Researcher: The target is a glutaredoxin-like protein from Desulfobulbales, with this sequence: MSQVEKDISQQRQQPEIHLLTLSTCFFCSTLKRQLKEAGFQYSYTDLDLLPESERDKQIEELREFNPEESFPVIIIDNVAIVGYQEERIKKELGLS

The starting antibody Fv, numbered sequentially along each chain, is: VH: EVQLVESGGGLVQPGGSLRLSCAASGFTFRLSEMTWVRQAPGKGLEWVSVIGNPSNTYYADSVKGRFTISRHNSKNTLFLQMNSLRAEDTAVYYCARLGYRTGFDVWGQGTTVTVSS VL: DIQMTQSPSSLSASVGDRVTITCRASQSISDYLNWYQQKPGKAPKLLIFAASSLQTGAPSRFSGSGSGTDFTLTISSLQPEDFATYYCQQIYSGPPFTFGQGTKLEIK

Predicted structure:
Amino acid sequence: MSQVEKDISQQRQQPEIHLLTLSTCFFCSTLKRQLKEAGFQYSYTDLDLLPESERDKQIEELREFNPEESFPVIIIDNVAIVGYQEERIKKELGLS
Amino acid sequence: EVQLVESGGGLVQPGGSLRLSCAASGFTFRLSEMTWVRQAPGKGLEWVSVIGNPSNTYYADSVKGRFTISRHNSKNTLFLQMNSLRAEDTAVYYCARLGYRTGFDVWGQGTTVTVSS
Amino acid sequence: DIQMTQSPSSLSASVGDRVTITCRASQSISDYLNWYQQKPGKAPKLLIFAASSLQTGAPSRFSGSGSGTDFTLTISSLQPEDFATYYCQQIYSGPPFTFGQGTKLEIK
Repeated sequence: MSQVEKDISQQRQQPEIHLLTLSTCFFCSTLKRQLKEAGFQYSYTDLDLLPESERDKQIEELREFNPEESFPVIIIDNVAIVGYQEERIKKELGLS
Repeated sequence: EVQLVESGGGLVQPGGSLRLSCAASGFTFRLSEMTWVRQAPGKGLEWVSVIGNPSNTYYADSVKGRFTISRHNSKNTLFLQMNSLRAEDTAVYYCARLGYRTGFDVWGQGTTVTVSS
Repeated sequence: DIQMTQSPSSLSASVGDRVTITCRASQSISDYLNWYQQKPGKAPKLLIFAASSLQTGAPSRFSGSGSGTDFTLTISSLQPEDFATYYCQQIYSGPPFTFGQGTKLEIK
């Protein structure tokens, strides 16, 4: 791999985005739609659709920063934002 | 059984205040988004306010700055604090659950607010 | 804000009639359209969500169709208990969640 090819392959045009959501949550669905419309790639996990044991494991892993079990949770690179905080989310995405 | 029960309506003078409550049962309240809808006598439905968790609240322009929606998750209770009341706020006030796939799928029976001098 | 306009504002019909009520959005709302039934003195009741999905417990004579800006509620064979006011509502992009002005369905 040439150094130019290595430099190009290491560039990212978008942040890494993952959502923790519930399938019944209106503002979770709003956030997904807004990200898609703004051209961001993202992944998500609808926790209420997971098998009970896996759901419980994921909720336990979240309890340090999400003790109230608030949704959505959006993780942008290394930053987790709890709840549908539009202004803060836009700031982390470089949109404000 | 999924149930919402409003209370706290009454007769109040213009400029007065009133606090509505909505008691929820039969579902996981803290995970639900909740809304208030009102209906003036002989008129249609008007959305008033919605609350998610932890902090995202939204209001209709007609009530913004005067009404405050809030919730107490451990008591399964939704609130609407109404200040600086006007005659046009006279209505039946309903609480409702908001669901992504189901819209406002559960409603309370309503509580009546009358603003009159 | 997205305005929702229902037509007609009222209509009279007989038991057994096929009834159609329309709702128009001022901009595209995809299929984020709900229909509610309200009888006098009672809270509204969800009939149809996502433009065409029948709510659990709603009679199968009710159906919804449409996408984008134009939506229709149909009652295939009107029953005595269907005399009520019907509201459409959009929940497309977040608040405000605007309702149509209502359509009052009366017995002829």

Modeller: Every structure and binding outcome here comes from computation, and none from measurement.

Researcher: In the first trial, does VL Tyr32Phe hurt binding?

Modeller: No, predicted binding is essentially unchanged. In CDR-L1, Tyr32 lies against target Arg33 and hydrogen-bonds to it. Phenylalanine lacks the hydroxyl and only grazes Arg33, so that bond seems dispensable. The starting design remains the parent sequence, the best so far, on which each trial builds.

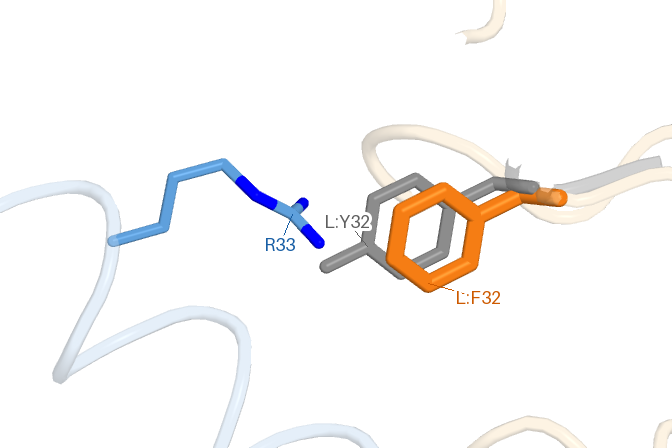
VL Tyr32Phe beside target Arg33, with the old side chain gray, the new one orange and target residues blue. Dashes in these pictures mark polar contacts in a single prediction; the text goes by what most predictions agree on, which may be fewer bonds.

Researcher: Does VL Pro95Trp with VL Phe97Tyr outperform the parent sequence?

Modeller: No, it is predicted to underperform. In CDR-L3, Pro95 rests on target Phe27, whereas tryptophan finds no stable contact. Tyr97 still meets target Phe26 as Phe97 did. Other contacts rearrange, with VH Leu31 leaving target Phe71. The bulky indole may fit poorly, but either replacement could be responsible.

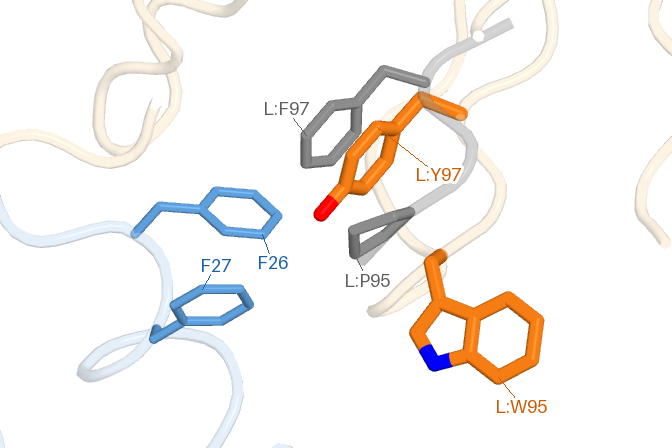
VL Pro95Trp and Phe97Tyr near target Phe26 and Phe27.

Researcher: Could VH Asn53Ser with VH Leu98Ser give a tighter hold?

Modeller: No, the predicted hold is far looser, and no reliable binding arrangement emerges. In the parent sequence, Asn53 in CDR-H2 hydrogen-bonds to target Ser70, and Leu98 in CDR-H3 covers target Phe26. A small, polar serine would cover that ring poorly, though the two effects cannot be separated.

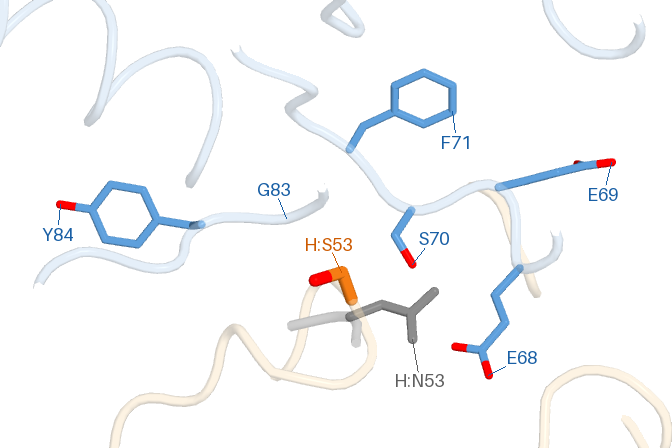
VH Asn53Ser near target Ser70 and its neighbours.

Researcher: Is VH Glu33Asn a gain, a loss or neutral?

Modeller: A large predicted loss, leaving the complex's geometry uncertain. Glu33 in CDR-H1 nestles against target Cys25, Phe26 and Phe27 and hydrogen-bonds to the backbone of both phenylalanines. They begin a helix, where exposed backbone NH groups typically welcome a carboxylate. Asparagine is shorter and uncharged, so it probably cannot cap the helix in the same way.

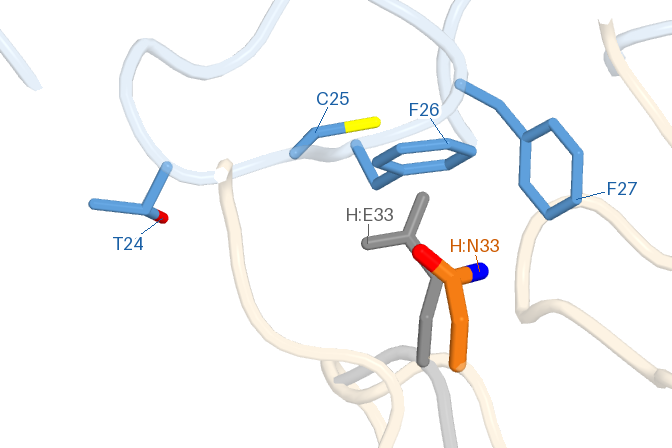
VH Glu33Asn beside target Cys25, Phe26 and Phe27.

Researcher: After VH Arg30Lys and VH Asn56Arg, does the antibody bind more or less avidly?

Modeller: Apparently neither; predicted binding looks unchanged. Lys30 in CDR-H1 loses arginine's salt bridge to target Glu69, and position 56 in CDR-H2 trades target Phe27 for Gln85. The antibody shifts, bringing VH Pro54 and Ser55 onto target Glu68 while VH Leu31 leaves target Leu22 and Phe71. These changes may offset each other, and the parent sequence stays.

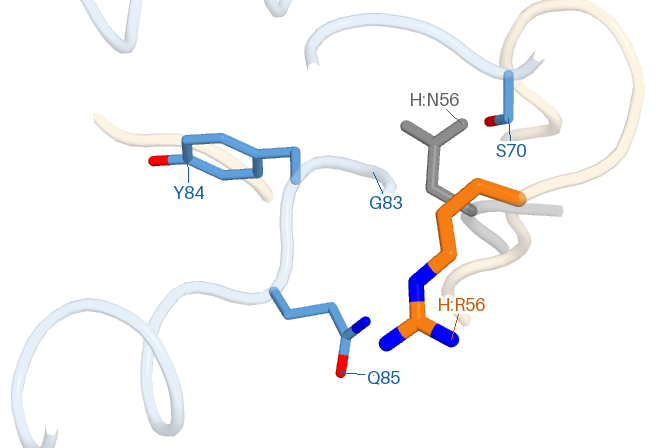
VH Asn56Arg near target Tyr84 and Gln85, with the old binder overlaid on the new pose.

Researcher: Does VH Arg30Tyr with VH Glu33Ile hurt binding?

Modeller: Yes, it is predicted to hurt badly, and the antibody has no dependable placement. Tyrosine cannot form Arg30's salt bridge to target Glu69, and isoleucine's side chain cannot accept hydrogen bonds from the target backbone. Since replacing Glu33 alone is also very damaging, I suspect that position most.

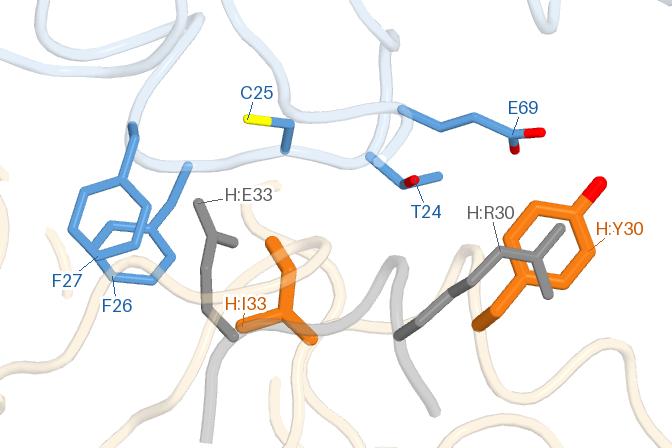
VH Arg30Tyr and Glu33Ile near target Glu69, Phe26 and Phe27.

Researcher: Does VH Tyr58Trp with VH Leu98Val outperform the parent sequence?

Modeller: No, it falls far short in the predictions, with no trustworthy complex to inspect. Tyr58 in CDR-H2 leans on target Phe27 and hydrogen-bonds to target Glu86. Tryptophan is bulkier and lacks the hydroxyl, while valine has less reach than Leu98 toward target Phe26. Either could spoil the fit around these rings.

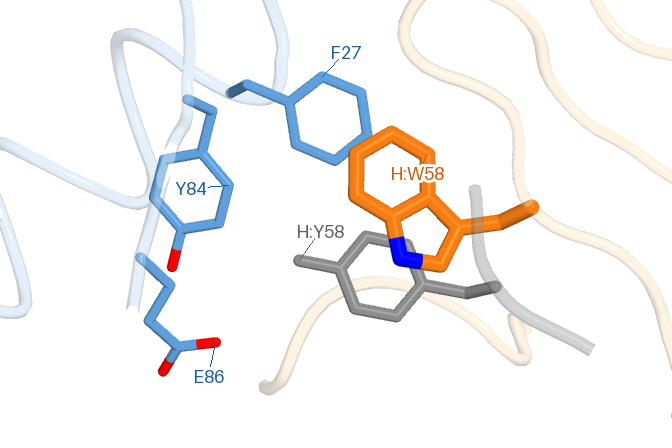
VH Tyr58Trp near target Phe27, Tyr84 and Glu86.

Researcher: Could VL Tyr92Arg with VL Phe97Tyr tighten the hold?

Modeller: No, a much looser hold is predicted, without a credible docked position. Tyr92 in CDR-L3 bonds to target Arg33 through its backbone, so arginine would put like charges close together. Tyr97 adds a polar hydroxyl beside target Phe26. Both trials containing Phe97Tyr lose ground, but neither isolates it.

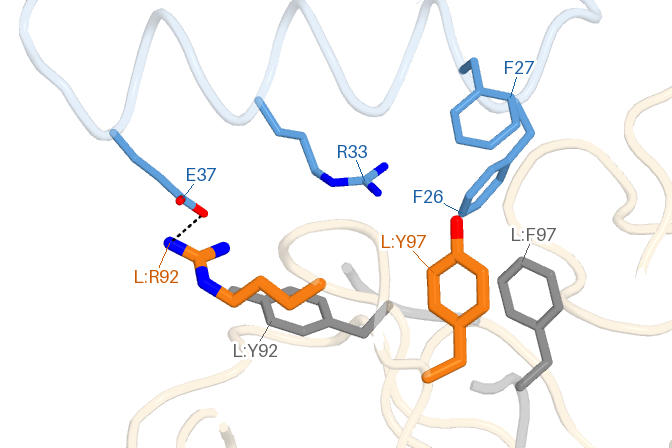
VL Tyr92Arg and Phe97Tyr near target Arg33, Phe26 and Phe27.

Researcher: How would you label VH Arg30Trp with VH Gly99Val: gain, loss or neutral?

Modeller: A predicted loss. Trp30 gives up the salt bridge and merely brushes target Leu22, Ile59, Glu69 and Phe71. In CDR-H3, Gly99 skims target Thr24, whereas valine skims Phe26. Neighbouring VH Tyr100 gains contact with Phe26 but loses its packing and backbone hydrogen bond with Thr24, perhaps because valine restricts the loop's shape.

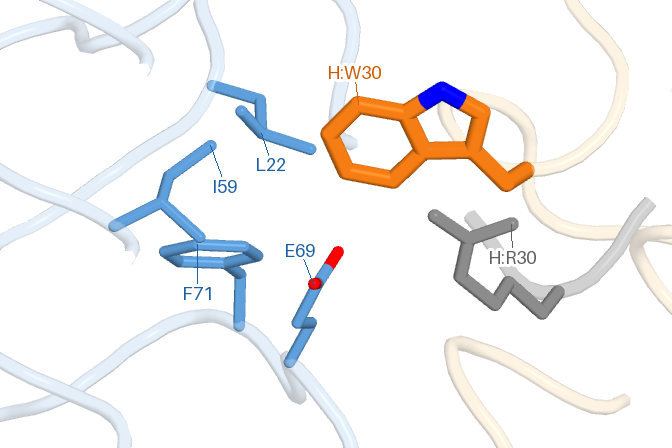
VH Arg30Trp near target Leu22, Ile59, Glu69 and Phe71.

Researcher: With VH Tyr100Phe and VL Tyr32Phe, is binding more or less avid?

Modeller: Neither, according to the prediction. Phe100 keeps the backbone hydrogen bond to target Thr24 and the packing against Thr24 and Ser29, none of which requires a hydroxyl. VL Phe32 again fails to engage target Arg33 firmly, at little apparent cost. The parent sequence stands.

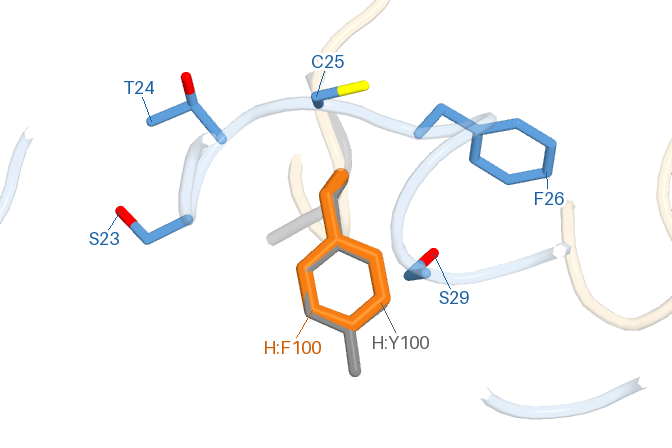
VH Tyr100Phe beside target Thr24 and Ser29.

Researcher: Does VH Asn56Tyr with VL Tyr32Asp hurt binding?

Modeller: No, it is predicted to help, and this becomes the parent sequence. Asn56 contacts target Phe27, while the larger tyrosine spans Phe27 and Tyr84, and VH Pro54 now meets target Gly83. VL Asp32 loses tyrosine's grip on target Arg33 and makes no lasting contact, despite its complementary charge. Added aromatic packing is a plausible cause, but neither replacement is tested alone.

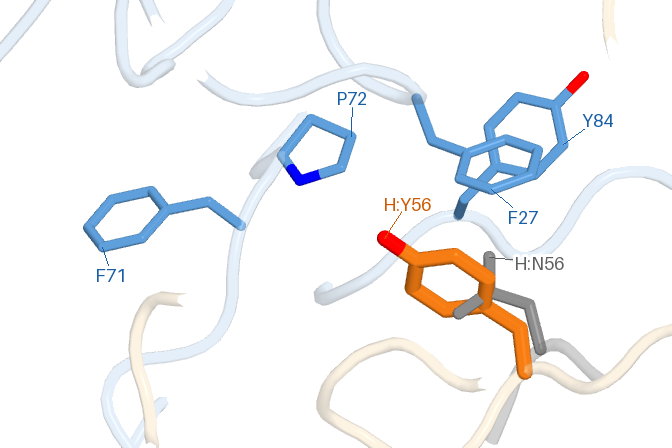
VH Asn56Tyr near target Phe27 and Tyr84.

Researcher: Does VH Tyr58His with VL Pro95Gly outperform this parent sequence?

Modeller: No, it underperforms in the prediction. Tyr58 and Pro95 both press on target Phe27, and neither smaller replacement keeps that contact. VH Glu33 also loses its hydrogen bond to the backbone of target Phe26. Uncovering Phe27 may therefore unsettle the centre of the interface.

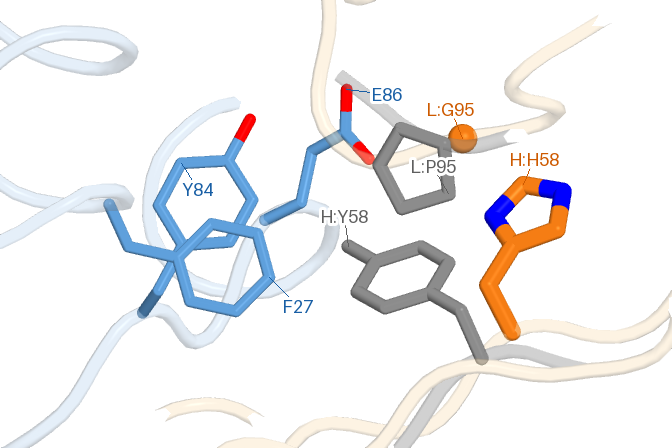
VH Tyr58His and VL Pro95Gly near target Phe27.

Researcher: Could VH Leu31Trp give a tighter hold?

Modeller: Yes, a tighter hold is predicted, and the replacement is carried forward. Leu31 in CDR-H1 touches target Leu22, Glu69 and Phe71. Tryptophan keeps Leu22 and Phe71, extends to target Arg55 and Ile59, and hydrogen-bonds to Glu69. The indole seems to suit this patch by offering a broad nonpolar face and an NH donor together. VH Tyr100 also gains a hydrogen bond to target Ser29.

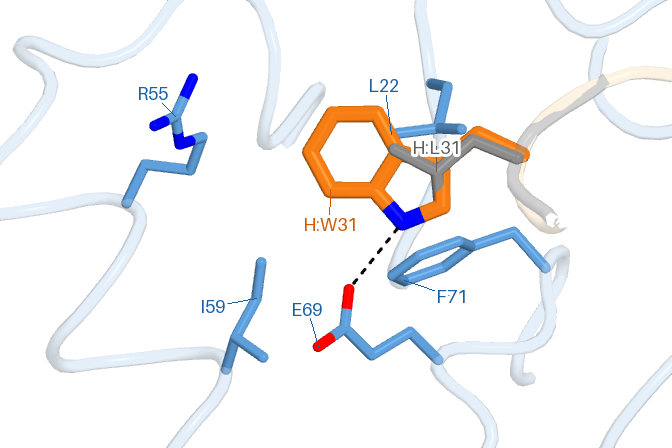
VH Leu31Trp among target Leu22, Arg55, Ile59, Glu69 and Phe71.

Researcher: Is VH Leu98Tyr with VL Ser93Asp a gain, a loss or neutral?

Modeller: A large predicted loss. In CDR-L3, Asp93 turns serine's glancing contact with target Arg33 into a salt bridge, and Tyr98 still meets target Phe26. However, VL Pro95 leaves target Phe27, and VH Tyr100 loses its bond to target Ser29. These contacts hardly explain so large a drop. Position 98 may need leucine's particular shape, but it is never changed alone.

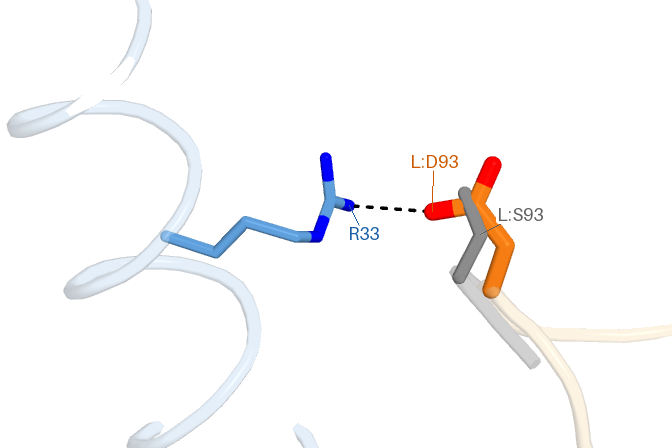
VL Ser93Asp beside target Arg33.

Researcher: After VH Arg30Phe and VH Tyr58Glu, is binding more or less avid?

Modeller: Much less avid, the prediction suggests. Phe30 still lies against target Glu69 but cannot pair with its charge. Glu58 loses the ring contact with target Phe27 and puts an acid near target Glu86, which may repel it. VH Trp31 also slips off target Arg55, and VH Asn53 off target Glu68 and Ser70.

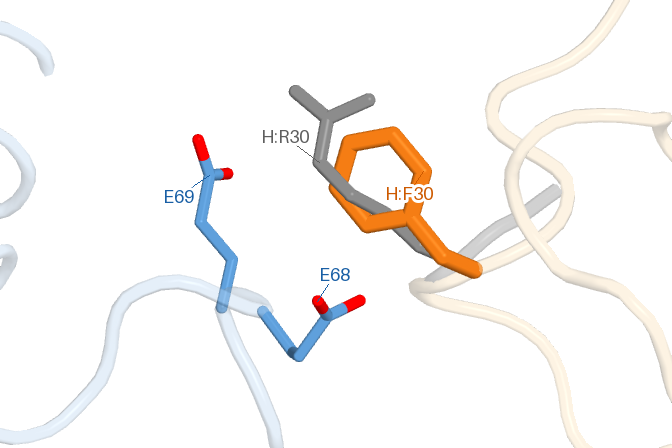
VH Arg30Phe near target Glu68 and Glu69.

Researcher: Does VH Tyr56Thr hurt binding?

Modeller: No, computed binding is essentially unchanged, so the parent sequence keeps tyrosine. Tyr56 lies against target Phe27, Gly83 and Tyr84 and bonds to the backbone of Phe71. Threonine instead touches Tyr84 and bonds to its backbone. VL Asp32 gains a salt bridge to target Arg33, while VL Pro95 leaves Phe27. A ring at 56 is apparently not essential.

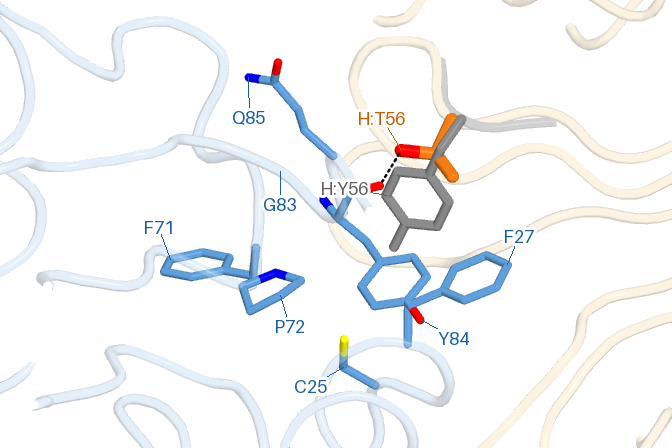
VH Tyr56Thr near target Phe27, Phe71 and Tyr84.

Researcher: Does VH Gly52Ala with VH Tyr56Thr outperform the parent sequence?

Modeller: Yes, it is predicted to outperform, and both replacements are kept. Gly52 in CDR-H2 has no persistent contact, and alanine only just reaches target Phe27. Thr56 again bonds to the backbone of target Tyr84, but now also retains Phe27. VH Ser55 gains target Gln85 and VL Asp32 pairs with target Arg33, although VH Asn53 loses its bonds to target Glu68 and Ser70. Since Thr56 alone is neutral, alanine appears to make the difference in this pairing, perhaps by steadying the loop.

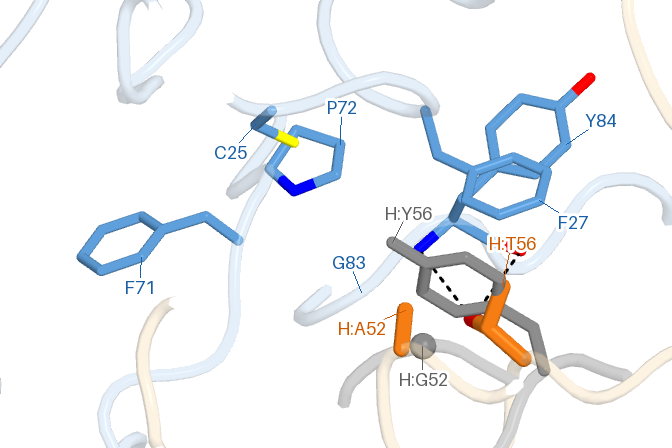
VH Gly52Ala and Tyr56Thr near target Phe27 and Tyr84.

Researcher: Could VH Ser55Lys with VL Phe97Gly tighten the hold?

Modeller: No, the modelled hold stays similar, and neither is kept. Lys55 meets target Gln85 as serine does. Gly97 gives up target Phe26, and VL Pro95 leaves Phe27. New contacts may compensate, as VH Ala52 settles onto Phe27 and VL Tyr92 engages target Arg33.

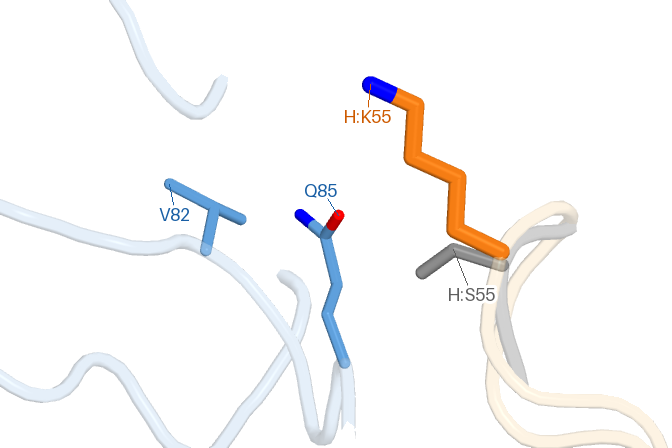
VH Ser55Lys near target Val82 and Gln85.

Researcher: Which design is best overall?

Modeller: The one with VH Leu31Trp, Gly52Ala and Asn56Thr, plus VL Tyr32Asp. It is predicted to bind far better than the start, with a confidently modelled interface: VH: EVQLVESGGGLVQPGGSLRLSCAASGFTFRWSEMTWVRQAPGKGLEWVSVIANPSTTYYADSVKGRFTISRHNSKNTLFLQMNSLRAEDTAVYYCARLGYRTGFDVWGQGTTVTVSS VL: DIQMTQSPSSLSASVGDRVTITCRASQSISDDLNWYQQKPGKAPKLLIFAASSLQTGAPSRFSGSGSGTDFTLTISSLQPEDFATYYCQQIYSGPPFTFGQGTKLEIK

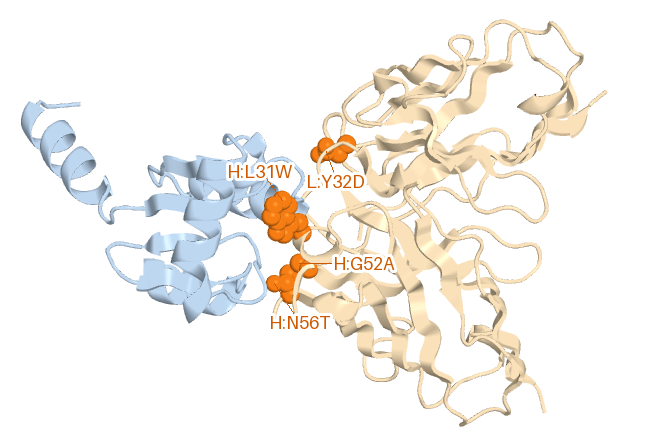
The final complex, with the target pale blue, the binder pale orange and side chains that differ from the start as orange spheres.

Researcher: What does this target want from a binder?

Modeller: The predictions favor glutamate at VH 33, bonded to the backbone of target Phe26 and Phe27, with nonpolar surfaces around those rings. VH Leu98 and VL Ile91 and Phe97 cover Phe26, while VH Val50 and Tyr58 and VL Pro95 cover Phe27.

They also favor tryptophan at VH 31 for the patch around target Leu22 and Ile59, and alanine at VH 52 with threonine at VH 56 bonding to target Tyr84. At VH 100, either tyrosine or phenylalanine serves, keeping the backbone bond to target Thr24. VH Arg30 and VL Asp32 complement target Glu69 and Arg33, although a salt bridge alone does not ensure a gain.

Avoid replacing VH Glu33. Be wary of changing VH Leu98 or Tyr58, placing aromatics at VH 30, or introducing VL Tyr97: each consistently accompanies weaker predicted binding, though always alongside another replacement.